Biochemist: The target is peptide deformylase from candidate-phyla bacteria, an enzyme that removes the formyl group from newly made proteins.

Its sequence: MALKIIQEPDTLLHLKCEPVVNFEEAKHIAGELLTVIKSVSKWRNRWLGFAANQIGYSKRIIALRKVKNEYEILVNPILVEKRFPFPSIEKCYSLNPKEKYLVRRYLWTRVKYQDLNSNSREMTLRGPSAIYQEMDHLDGILVSEVGLRIL

The starting minibinder, 64 residues long: GDESDEDRRYRRAARLIREMYDALFRLLLQAIQSPDDDPYLIERLMDEVFDLFWDRIERELRRR

Computed backbone of the complex, before any changes:
């Protein structure tokens, strides 16, 4: 499969993604997300994630790197708790890779989601996490719209 | 060499960002070490400290 990451100013990046109801479709999209995230994973990418609309699907699916070579697919994710505001310096693969942004994030996160078999799941994320940028992508929000450009 | 106004603003912004991280990290540690105090006071202070540094940093970066 061709690995194409949608670039600004593509309008797909600005649309609110639709919830997933077809989980066979979700499995297909998840496979492409895993291919993309693994293709850019490097030993230095500690907080890595991708949203489905970054690869052309306006559906509420994200991929998060958990640990080295472990990834989680979150379908229809909903943030249910966020605590302890903290700054994050982030870039986005859908933007100029040289640009970095200072942005407000949180160090304690609870998220509810579905796995690829539509089973309900919940995860607690402690510390820095890519989840906030990926959730923004699902709402059509780029880090350049909410952050301060510092590079 | 002469340092431009933009270079000076960048340096001030970078210093403020480091101070922001330091201040918020100290508050986070206080929240962890004293969970019985006021569970919302430290988080509210972190929110206020975040906004204070954010406004200062934005001011430096917008003077381009």
């Amino acid at each position: 499969m061709a690995l194409k990451i949608i670039q600004e100013p593509d309008t797909l990046l600005h649309l609110k993604c639709e919830p997933v109801v077809n989980f066979e479709e979700a499995k297909h999209i998840a496979g492409e997300l895993l291919t993309v995230i693994k293709s850019v994973s490097k030993w230095r990418n500690r907080w890595l994630g991708f949203a489905a609309n970054q690869i052309g699907y306006s559906k509420r699916i994200i991929a998060l790197r958990k640990v080295k070579n472990e990834y989680e697919i979150l379908v229809n994710p909903i943030l249910v708790e966020k605590r302890f505001p903290f700054p994050s310096i982030e870039k986005c693969y859908s933007l100029n890779p040289k640009e970095k942004y200072l942005v407000r994030r949180y160090l304690w996160t609870r998220v509810k989601y579905q796995d690829l078999n539509s089973n309900s799941r919940e995860m607690t994320l402690r510390g820095p996490s890519a989840i906030y940028q990926e959730m923004d992508h699902l709402d059509g929000i780029l880090v350049s719209e909410v952050g301060l450009r510092i590079l | 060499g002469d340092e431009s106004d933009e270079d000076r603003r960048y340096r001030r912004a970078a210093r403020l960002i480091r101070e922001m991280y330091d201040a918020l990290f100290r508050l986070l540690l206080q929240a962890i070490q004293s969970p019985d105090d006021d569970p919302y006071l430290i988080e509210r202070l972190m929110d206020e400290v975040f906004d204070l540094f954010w406004d200062r940093i934005e001011r430096e970066l917008r003077r381009r």

What is the site like?

Structural biologist: It is mostly strands, with a hydrophobic stretch from Phe84 to Pro87, nearby leucines, and the positively charged Arg83 and Arg104. Two binder helices lie against it. Residues we mention from 82 upward are the target's, and lower numbers are the binder's. All structures and shifts in binding here come from computation, not measurement.

Biochemist: What happens with F50Y and D51V?

Structural biologist: Computed binding goes down sharply. In helix 2, Phe50 rests against the target's Pro85, Phe86, Pro87 and Arg104, while Asp51 forms a salt bridge with Arg104. The mutant cannot be placed reliably. Losing that charge pair or burying a hydroxyl could be responsible.

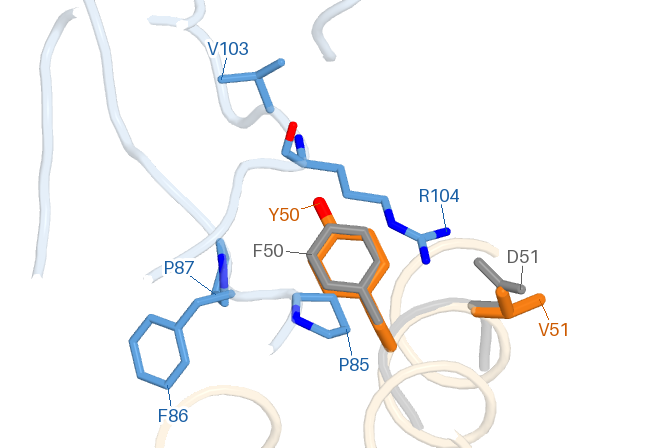
F50Y and D51V near target Pro85, Phe86, Pro87 and Arg104, with old side chains gray, new ones orange and target residues blue. Each close-up shows one of several predicted models, with close polar atoms joined by dashes; only those that persist from model to model count as bonds in the text.

Biochemist: And L28F, M46F and D51N?

Structural biologist: This mutant ranks worse. Both new rings keep contact with target Phe84, and Phe28 also reaches Leu107. But neutral Asn51 only grazes Arg104, Asp47 loses its salt bridge there too, and Glu43 loses its hydrogen bond to the Phe84 backbone. The polar losses may outweigh the added packing.

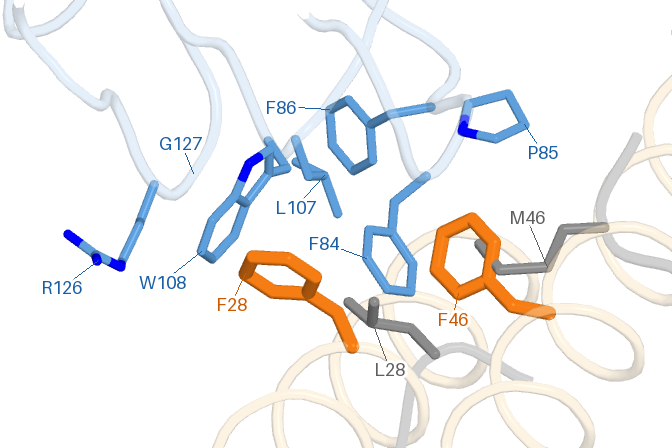
M46F and L28F beside target Phe84, Pro85 and Leu107.

Biochemist: How about Y21I, A31K and M46I?

Structural biologist: They are predicted to be very harmful. Tyr21, in helix 1, lies on target Phe86 and Pro87 and hydrogen-bonds to the Pro87 backbone, which an isoleucine side chain cannot do. Met46 covers Phe84 and Pro85, and Ala31 just brushes Phe84. With no dependable structure for the mutant, any of the three could be at fault.

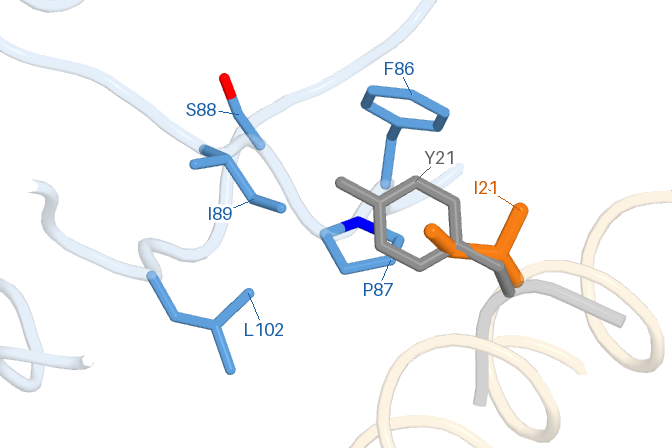
Y21I beside target Phe86, Pro87 and Ile89.

Biochemist: What do A31L and E58R do?

Structural biologist: They are predicted to boost binding, and this mutant becomes the parent sequence for further changes. Leu31 settles against target Phe84, which alanine hardly reached, while Leu28 gives up that contact. Arg58 leans on Leu148 as the glutamate did. Better coverage of Phe84 is a plausible cause, though neither change is tested alone.

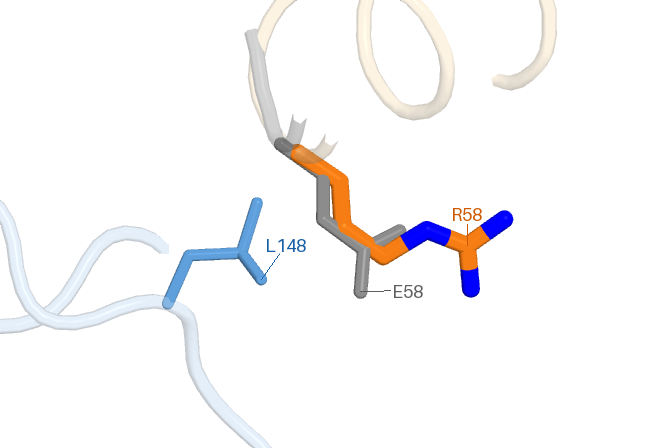
E58R next to target Leu148.

Biochemist: What about L28V, E43L and M46S?

Structural biologist: By the model, the mutant is far less likely to bind, and its placement is uncertain. In the parent sequence, Glu43 of helix 2 pairs with target Arg83 and hydrogen-bonds to the Phe84 backbone, and leucine can do neither. Shortening Leu28 and Met46 probably also thins the packing on Leu107, Phe84 and Pro85.

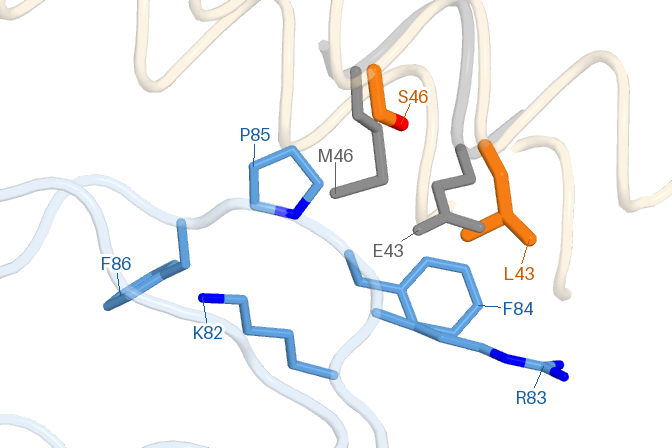
E43L and M46S near target Arg83, Phe84 and Pro85.

Biochemist: And E43F with D47E?

Structural biologist: That pair ranks far worse. Phe43 lies against target Arg83, Phe84 and Pro85, but without the glutamate's salt bridge or hydrogen bond. Glu47 preserves the aspartate's contacts with Pro85 and Arg104, so suspicion falls mainly on position 43, although Trp54 also loses touch with Gly147.

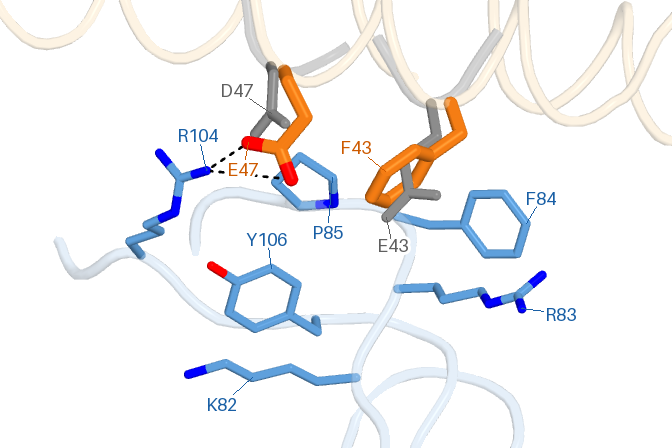
E43F and D47E with target Arg83, Phe84, Pro85 and Arg104.

Biochemist: How do Y10D and E43R fare?

Structural biologist: They are predicted to diminish binding greatly, and no clear complex emerges. Tyr10, in helix 1, has no consistent target contact in the parent sequence. Arg43 would put a positive charge where glutamate paired with target Arg83, so repulsion is a reasonable guess.

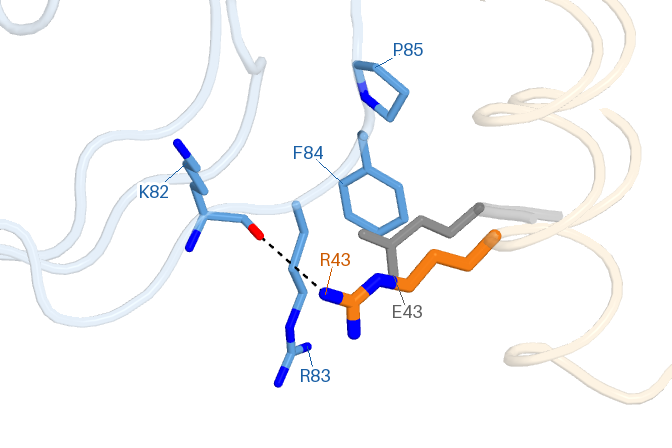
E43R near target Lys82, Arg83 and Phe84.

Biochemist: What of I17T and E43Q?

Structural biologist: Computed binding goes far down, leaving no trustworthy arrangement. Ile17, in helix 1, touches target Leu102 and Ile150, which should suit the smaller, polar threonine less well. Glutamine keeps the shape of Glu43 but lacks the charge that pairs with Arg83.

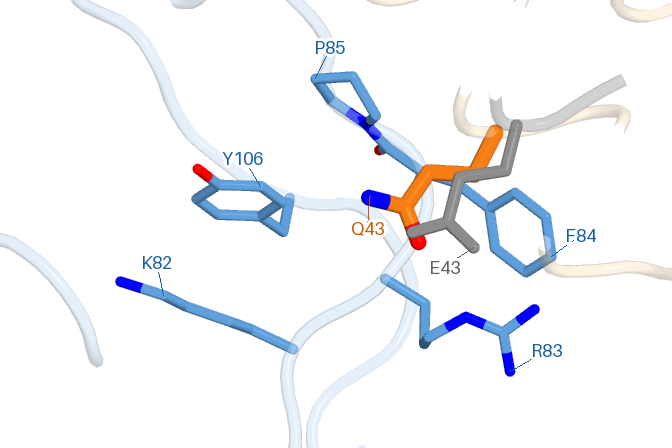
E43Q laid onto the parent sequence's pose, near target Arg83 and Phe84.

Biochemist: And I17F with E43Q?

Structural biologist: This also ranks far worse, again without a reliable structure. Position 17 stays hydrophobic, which points toward the shared loss of charge opposite target Arg83. Still, a bulky ring might fit poorly against Leu102 and Ile150.

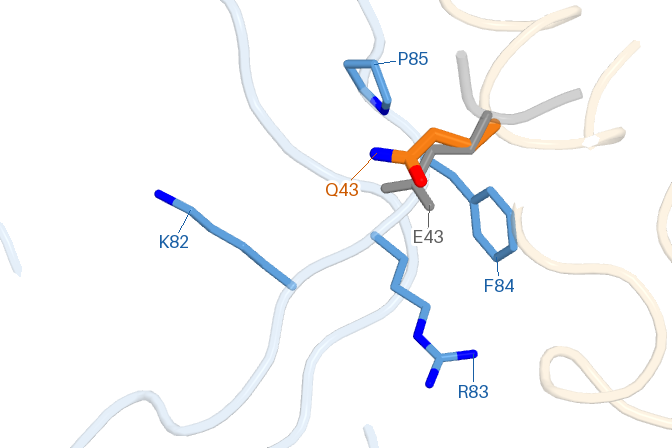
E43Q beside target Arg83, Phe84 and Pro85.

Biochemist: What comes of Y21G, L24V and P39I?

Structural biologist: The combination is predicted to be very harmful, and the model cannot settle on a complex. Tyr21 and Leu24 both cover target Phe86 and Pro87, so trimming them likely removes packing along with the tyrosine's hydrogen bond. Pro39, in helix 2, only skims Arg83 and Phe84.

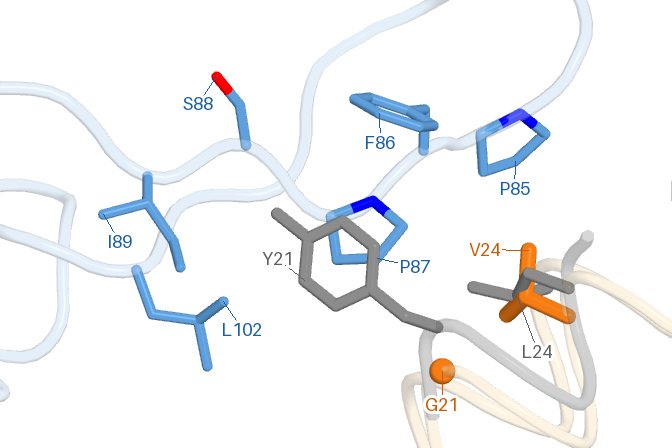
Y21G and L24V near target Phe86 and Pro87.

Biochemist: How about I17E, Y21V and F50D?

Structural biologist: Binding is much less likely, by the model, with no credible placement. Charges replace hydrophobic side chains at Ile17, facing target Leu102 and Ile150, and at Phe50, facing Pro85 through Pro87. Burying them is probably costly, and valine cannot supply Tyr21's hydrogen bond.

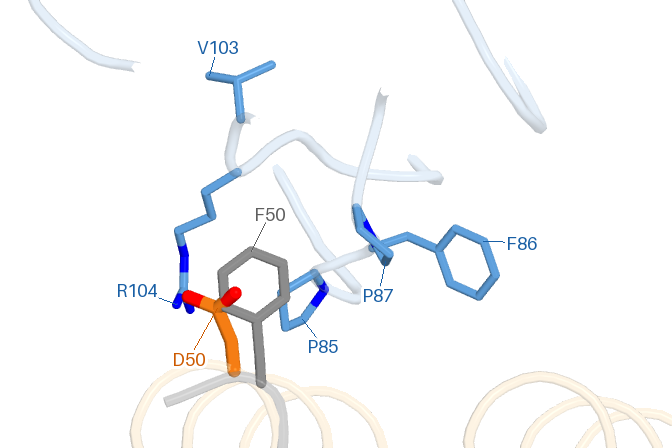
F50D laid onto the parent sequence's pose, near target Pro85, Phe86, Pro87 and Arg104.

Biochemist: And L31V with F50Y?

Structural biologist: Computed binding goes down steeply. Val31 still touches target Phe84. Tyr50 loses Pro85, keeps the ring's other contacts, and gains hydrogen bonds to the Val103 and Arg104 backbone. These contacts do not readily explain so large a drop, though both mutants carrying Tyr50 fare badly.

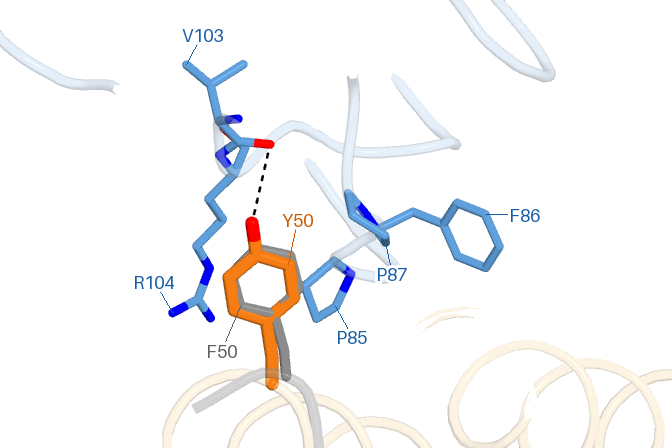
F50Y beside target Pro85, Pro87, Val103 and Arg104.

Biochemist: What do F50D and R58Q give?

Structural biologist: They are predicted to diminish binding severely, and the mutant has no well-defined position. Aspartate might seem a partner for target Arg104, but it removes the ring covering Pro85 through Pro87, which likely matters more. Replacing Arg58, which rests on Leu148, may contribute.

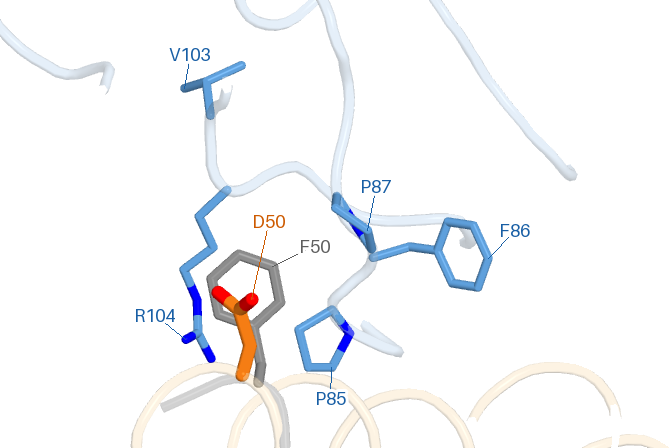
F50D overlaid on the parent sequence's pose, with target Phe86, Pro87 and Arg104.

Biochemist: What about L24M, F25G and D47N?

Structural biologist: Computed binding goes up, making this the new parent sequence. Met24 keeps leucine's contacts with target Phe86 and Pro87, and position 25 scarcely meets Phe86 before or after. Asn47 stays on Pro85 and trades the Arg104 salt bridge for a hydrogen bond. Meanwhile Tyr21 gains Ile89, Leu28 gains Phe86, and Phe50 loses Pro85. Helix 1 may sit more snugly, but no single change can take the credit.

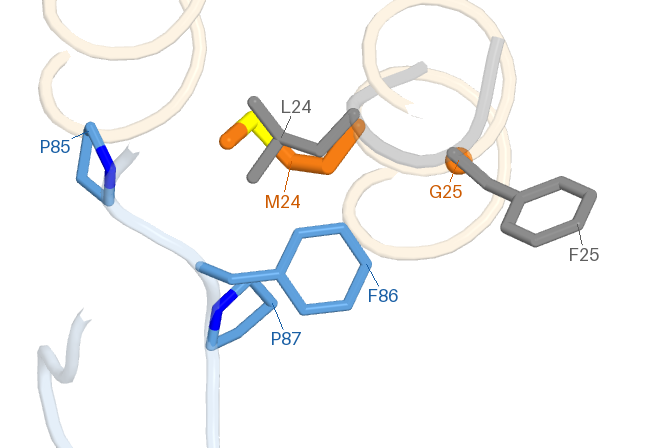
L24M and F25G near target Pro85, Phe86 and Pro87.

Biochemist: And Y40F, F50K and D51Q?

Structural biologist: The mutant ranks far worse and yields no dependable complex. Lys50 would bring positive charge to the ring's place beside target Arg104, while Gln51 gives up the remaining salt bridge to it. Both seem more damaging than removing the hydroxyl from Tyr40, which lies against Arg83.

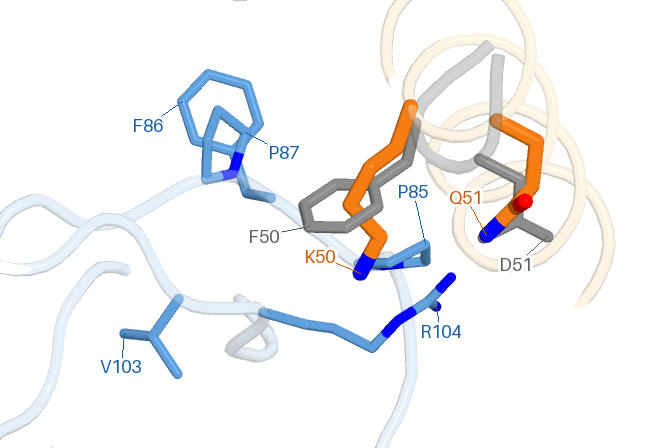
F50K and D51Q laid onto the parent sequence's pose, near target Pro87 and Arg104.

Biochemist: How do Y21F, P39L and L45R fare?

Structural biologist: They are predicted to be harmless, ranking about the same, so the parent sequence stays. Phe21 loses the hydrogen bond to target Pro87 but keeps the ring's packing and adds Leu102, suggesting that the ring matters more than the hydroxyl. Leu39 touches Phe84 as proline does in this parent, and position 45 makes no lasting contact either way.

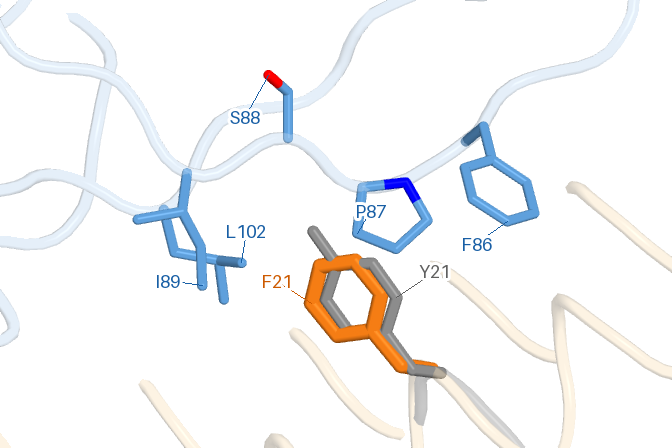
Y21F beside target Phe86, Pro87, Ile89 and Leu102.

Biochemist: Which design comes out best overall?

Structural biologist: The one carrying L24M, F25G, A31L, D47N and E58R. It ranks far better than the start, and its interface is predicted with confidence.

Its sequence: GDESDEDRRYRRAARLIREMYDAMGRLLLQLIQSPDDDPYLIERLMNEVFDLFWDRIRRELRRR

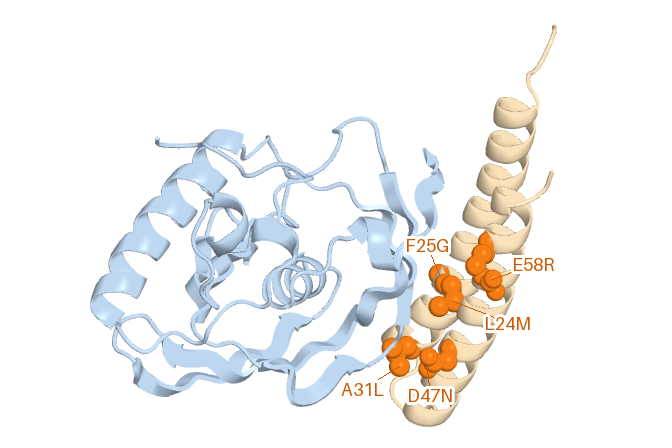
The whole final complex, with the target pale blue, the binder pale orange and side chains that differ from the start as orange spheres.

Biochemist: So what does this target want from a binder?

Structural biologist: The predictions favor hydrophobic cover over target Phe84 through Pro87: phenylalanine at binder position 50, an aromatic ring at 21, and methionine or leucine at 24, 28, 31 and 46. Ile17, Trp54 and Ile57 extend that cover to the patch formed by target Leu102, Leu148 and Ile150.

They also favor acidic partners for the target's arginines, with Glu43 facing Arg83 and Asp51 facing Arg104, while a neutral hydrogen-bonding side chain serves at 47. They disfavor tyrosine or a charge at 50, a nonaromatic residue at 21, and losing the negative charge at 43 or 51. Because every mutant combines changes, these preferences are inferred from recurring patterns.